The target is an AraC family transcriptional regulator from Niallia taxi.

Target sequence: MARLADKQRNNVAPSNSYIKKALTFIHQHYDCDIQVKDIASILNLHPGYFHRIFKQHIGCTVMEYLSSVRMDKAKMLLSDTDISISDVPDYVGINSTQYFSALFKKHTLETPLLYRRKHQTIRNTIPRDDVIIENSSYNFTPF

Starting antibody Fv, numbered sequentially along each chain: VH: QVQLQQSGTELKKPGASVKISCKATGYTITDDDMEWIKQRPGHGLEWIGEIYPEDGIINYNENFKGKATFTANTSSNTVYMQLSSLTSEDSAVYYCARDLNGIAFDYWGQGTLVTVSA VL: DIVMTQSQKFMSTSVGDRVSVTCKASQNVNNSVAWYQEKPGQSPKTLIYSASKRASGVPDRFTGSASGTDFTLTITNVQSEDLAEYFCQQGSGPTITFGGGTKLEIK

Every verdict on binding comes from a predicted score of a modelled interface, so neither structures nor outcomes are measured.

## Design 1: VH D55E + VL G91A

VH D55E + VL G91A is predicted to boost binding over the starting Fv and becomes the incumbent. In CDR-H2, the longer acid still grazes target M63 and now brushes target V36. In CDR-L3, alanine keeps the backbone hydrogen bonds that glycine makes to target R52 and Q56, perhaps while stiffening the loop. A salt bridge also appears between VH D99 and target K55. That pairing may contribute, but neither mutation can be credited alone.

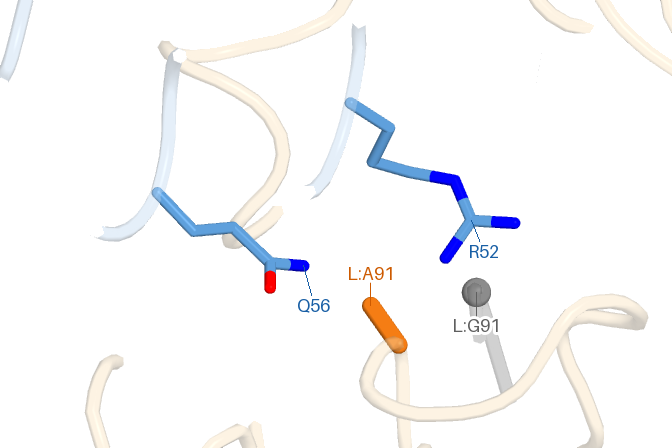
VL G91A with target R52 and Q56, the old side chain in gray, the new one in orange and target residues in blue. Only one of the repeated predictions is pictured each time, with dashes for its possible hydrogen bonds; only those that persist from model to model count as bonds in the text.

## Design 2: VH Y52S + VL S32H

By the score, VH Y52S + VL S32H is inferior, and the incumbent stays. Serine in CDR-H2 still meets target H51, though with much less surface to offer than tyrosine. Histidine in CDR-L1 turns a glancing contact with target Q56 into packing. Elsewhere, VH D33 and E55 settle against target H51, but VL S92 loses its backbone hydrogen bond to target Y49, and VH E54 comes close to the like-charged target E64. The missing ring, the lost bond and the repulsion are all plausible costs.

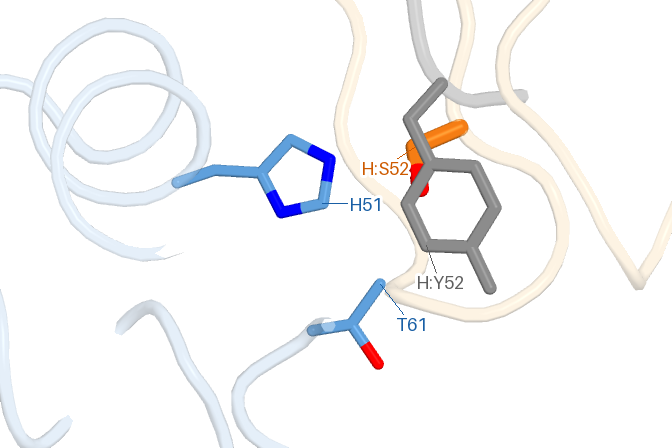
VH Y52S with target H51 and T61.

## Design 3: VH I103Y + VL P94I

VH I103Y + VL P94I leaves predicted binding about the same and is not kept. The CDR-H3 tyrosine rests on target Q56, as isoleucine does, and adds a hydrogen bond to its backbone. In CDR-L3, isoleucine preserves proline's contacts with target Y49 and R52 and reaches target H46. VH D32 gains a salt bridge to target K55 and VH E55 engages target Q35 and V36, while VL S92 loses its bond to target Y49. Added contacts need not improve a prediction.

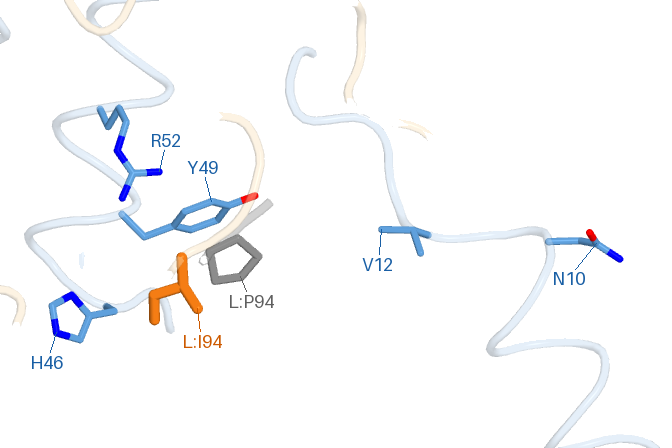
VL P94I with target N10, V12, H46, Y49 and R52.

## Design 4: VH E54K

VH E54K is expected to help, and this design becomes the incumbent. Neither glutamate nor lysine at this CDR-H2 position holds a steady contact with the target, so direct contacts do not explain the gain. Longer-range electrostatics might: Design 2 places the glutamate near target E64, where a positive charge should be more welcome.

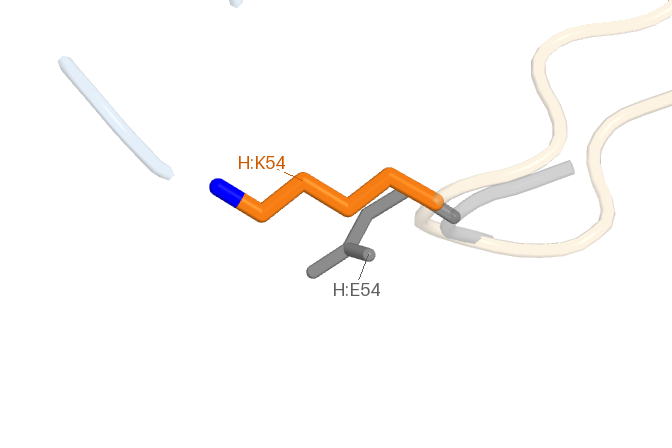
VH E54K, with no target residue close enough to draw.

## Design 5: VH L100Y + VL A91L

With VH L100Y + VL A91L, the score is essentially level and the incumbent stands. VH position 100, in CDR-H3, has no lasting contact with either side chain. VL L91 makes the same backbone hydrogen bonds to target R52 and Q56 as alanine, so its extra bulk has no evident use.

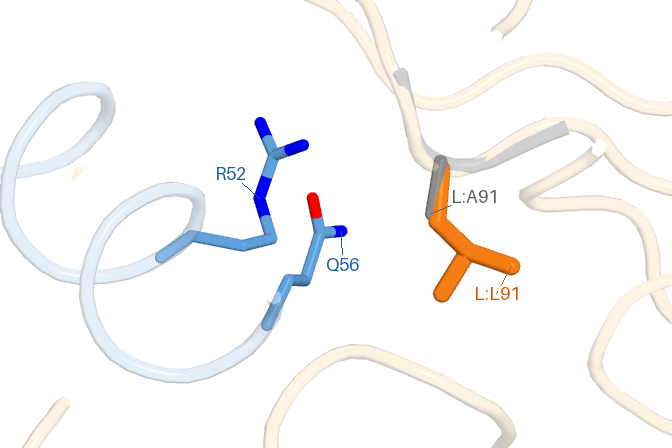
VL A91L with target R52 and Q56.

## Design 6: VH Y52F + VH I58Q

VH Y52F + VH I58Q is predicted to diminish binding and is dropped. In the incumbent, the tyrosine lies against target H51 and T61. Without its hydroxyl, the ring meets target G48 and H51 instead, and nearby VH I57 trades target H51 for P47. VH position 58 only skims target H46 before and after. The rearranged packing may be the cost, though the glutamine could also affect the loop.

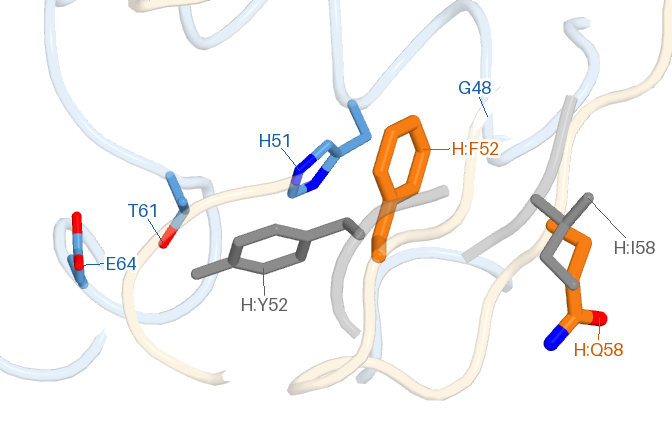
VH Y52F + VH I58Q with target G48, H51, T61 and E64.

## Design 7: VH I57S + VH N59Y

VH I57S + VH N59Y is expected to hurt badly, so the incumbent remains. The CDR-H2 isoleucine nestles against target V36 and H51, whereas the small, polar serine holds on to neither. Tyrosine keeps asparagine's packing with target H46 and G48 and adds target Y49. Losing the hydrophobic contact is a likely cause, although a poor fit of the larger tyrosine cannot be excluded.

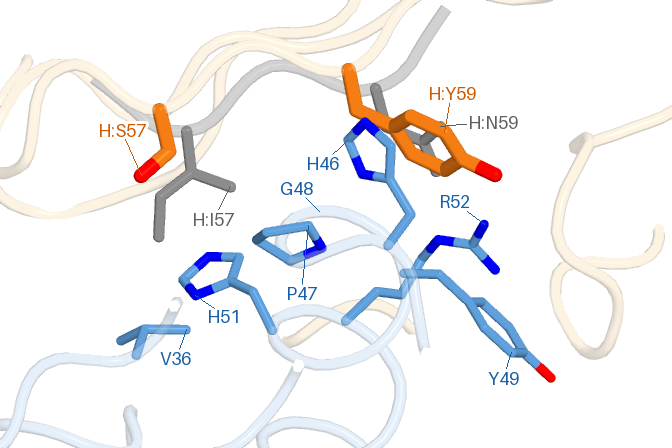
VH I57S + VH N59Y with target V36, H46, P47, G48, Y49, H51 and R52.

## Design 8: VL N28H + VL S32L

Predicted binding hardly moves with VL N28H + VL S32L, and neither CDR-L1 mutation is carried forward. Histidine, like the asparagine it replaces, finds no steady partner. Leucine sits against target Q56, which serine only grazes, but the closer contact brings no net benefit in this pair.

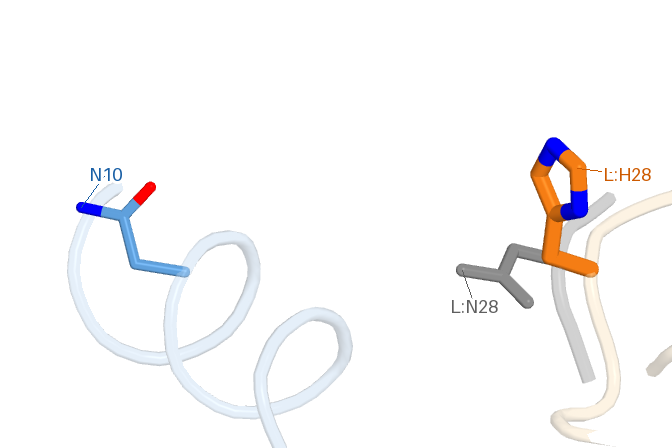
VL N28H with target N10.

## Design 9: VH D32H + VH G56D

VH D32H + VH G56D is superior by the score and takes over as the incumbent. The pair removes an acid from CDR-H1 and places one in CDR-H2. Neither position touches the target consistently before or after, so the contacts leave the gain unexplained. Altered loop shape and charge distribution are possibilities.

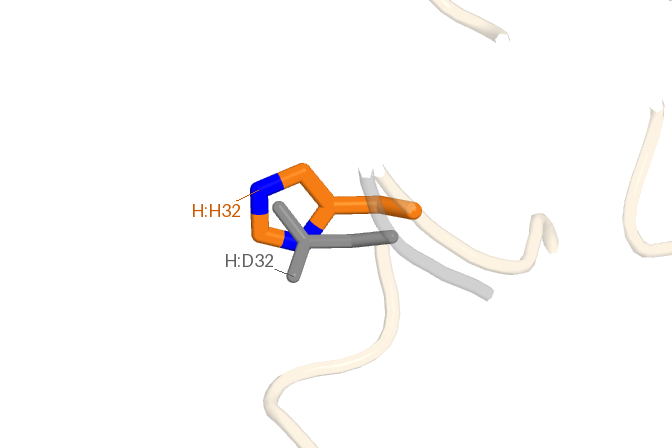
VH D32H, with no target residue close enough to draw.

## Design 10: VH I57V

VH I57V is predicted to diminish binding, and the incumbent keeps its isoleucine. Valine, one carbon smaller, still leans on target H51 but no longer on target V36. Because this mutation stands alone, it suggests that spanning both residues matters, which also fits the serine result in Design 7.

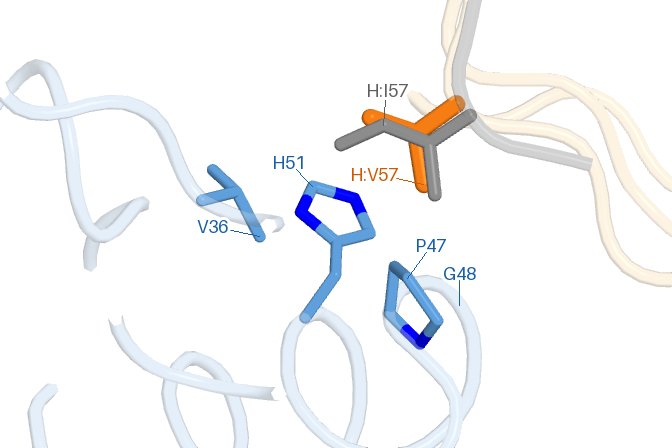
VH I57V with target V36, P47, G48 and H51.

## Design 11: VL N30G + VL N31S

VL N30G + VL N31S is expected to make little difference and is set aside. In CDR-L1, glycine reduces asparagine's packing against target V12 to a faint touch, while position 31 has no stable contact in either form. The contact with target V12 therefore appears to contribute little.

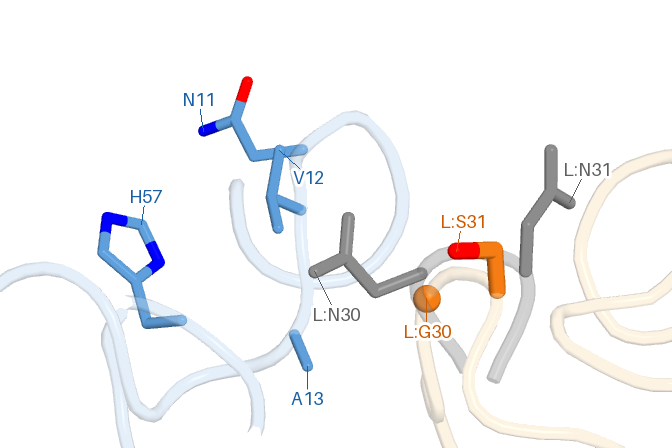
VL N30G + VL N31S with target N11, V12, A13 and H57.

## Design 12: VH D33R + VH Y52W

By the score, VH D33R + VH Y52W is far inferior, and the incumbent holds. The CDR-H1 aspartate forms a hydrogen bond with target H51 and a salt bridge with target K55, while the tyrosine covers target H51 and T61. The mutant cannot be placed reliably on the target, so its contacts are unknown. Arginine could repel target K55 and tryptophan could crowd the site, but their effects cannot be separated.

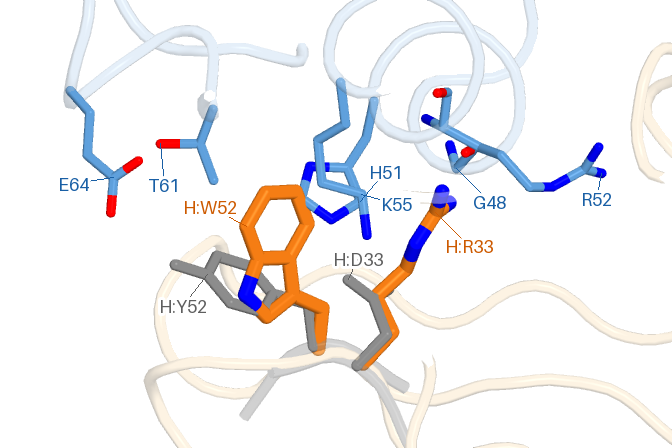
VH D33R + VH Y52W laid onto the earlier design's pose, with target G48, H51, R52, K55, T61 and E64.

## Design 13: VH E50I + VH D99E

VH E50I + VH D99E is expected to hurt and is not adopted. Isoleucine in CDR-H2 gives up the salt bridge to target R52 for a marginal contact with target H51. In CDR-H3, the longer acid retains the bridge to target K55. New contacts appear from VH D33 to target H51, and from VH I103 and VL S32 to target Q56, but they seem not to make up for the lost charge pair.

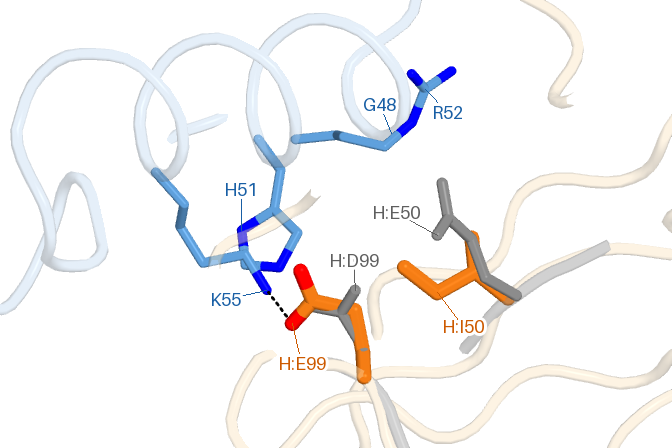
VH E50I + VH D99E with target G48, H51, R52 and K55.

## Design 14: VH K54E + VL A91F

VH K54E + VL A91F is predicted to diminish binding sharply, leaving the incumbent in place. VH position 54 still lacks a steady contact, and VL F91 keeps the backbone bonds to target R52 and Q56, so the contacts do not account for the drop. Undoing Design 4 probably explains some of it. The rigid ring may add strain, although leucine is tolerated there in Design 5.

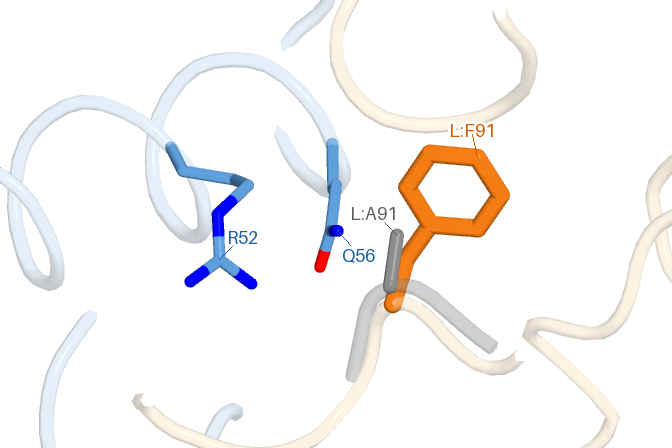
VL A91F with target R52 and Q56.

## The final incumbent

Design 9 is the best overall, carrying VH D32H + VH E54K + VH D55E + VH G56D + VL G91A. It is far superior to the start by the score, and its interface is modelled with confidence.

Final sequence: VH: QVQLQQSGTELKKPGASVKISCKATGYTITDHDMEWIKQRPGHGLEWIGEIYPKEDIINYNENFKGKATFTANTSSNTVYMQLSSLTSEDSAVYYCARDLNGIAFDYWGQGTLVTVSA VL: DIVMTQSQKFMSTSVGDRVSVTCKASQNVNNSVAWYQEKPGQSPKTLIYSASKRASGVPDRFTGSASGTDFTLTITNVQSEDLAEYFCQQASGPTITFGGGTKLEIK

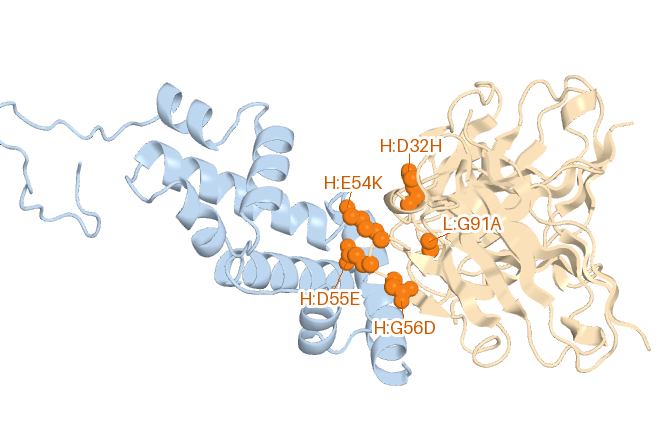
The final complex, with the target in pale blue, the binder in pale orange and side chains that differ from the start as orange spheres.

## What the predictions favor

The predictions favor acids facing the target's basic helix residues: VH E50 opposite target R52, and VH D33 and D99 opposite target K55. Beside them, they favor tyrosine at VH 52 against target H51 and T61, and a hydrophobic side chain with isoleucine's reach at VH 57, spanning target V36 and H51. VH E55 adds packing with target M63, and VH N59 with target H46 and G48.

CDR-L3 works largely through its backbone, with VL 91 to 94 bonding to target Y49, R52 and Q56, and alanine suffices at VL 91. VL I96 rests against target R52, and the backbone of VH G102 bonds to target Q56. Outside the direct contacts, the predictions prefer lysine to glutamate at VH 54, and favor VH H32 and D56 as a pair.

They argue against shortening VH I57 and, on the evidence of paired mutations, against replacing VH Y52 or removing the acids at VH 33 and 50. Extra bulk around target Q56 brings no predicted gain in the combinations tried.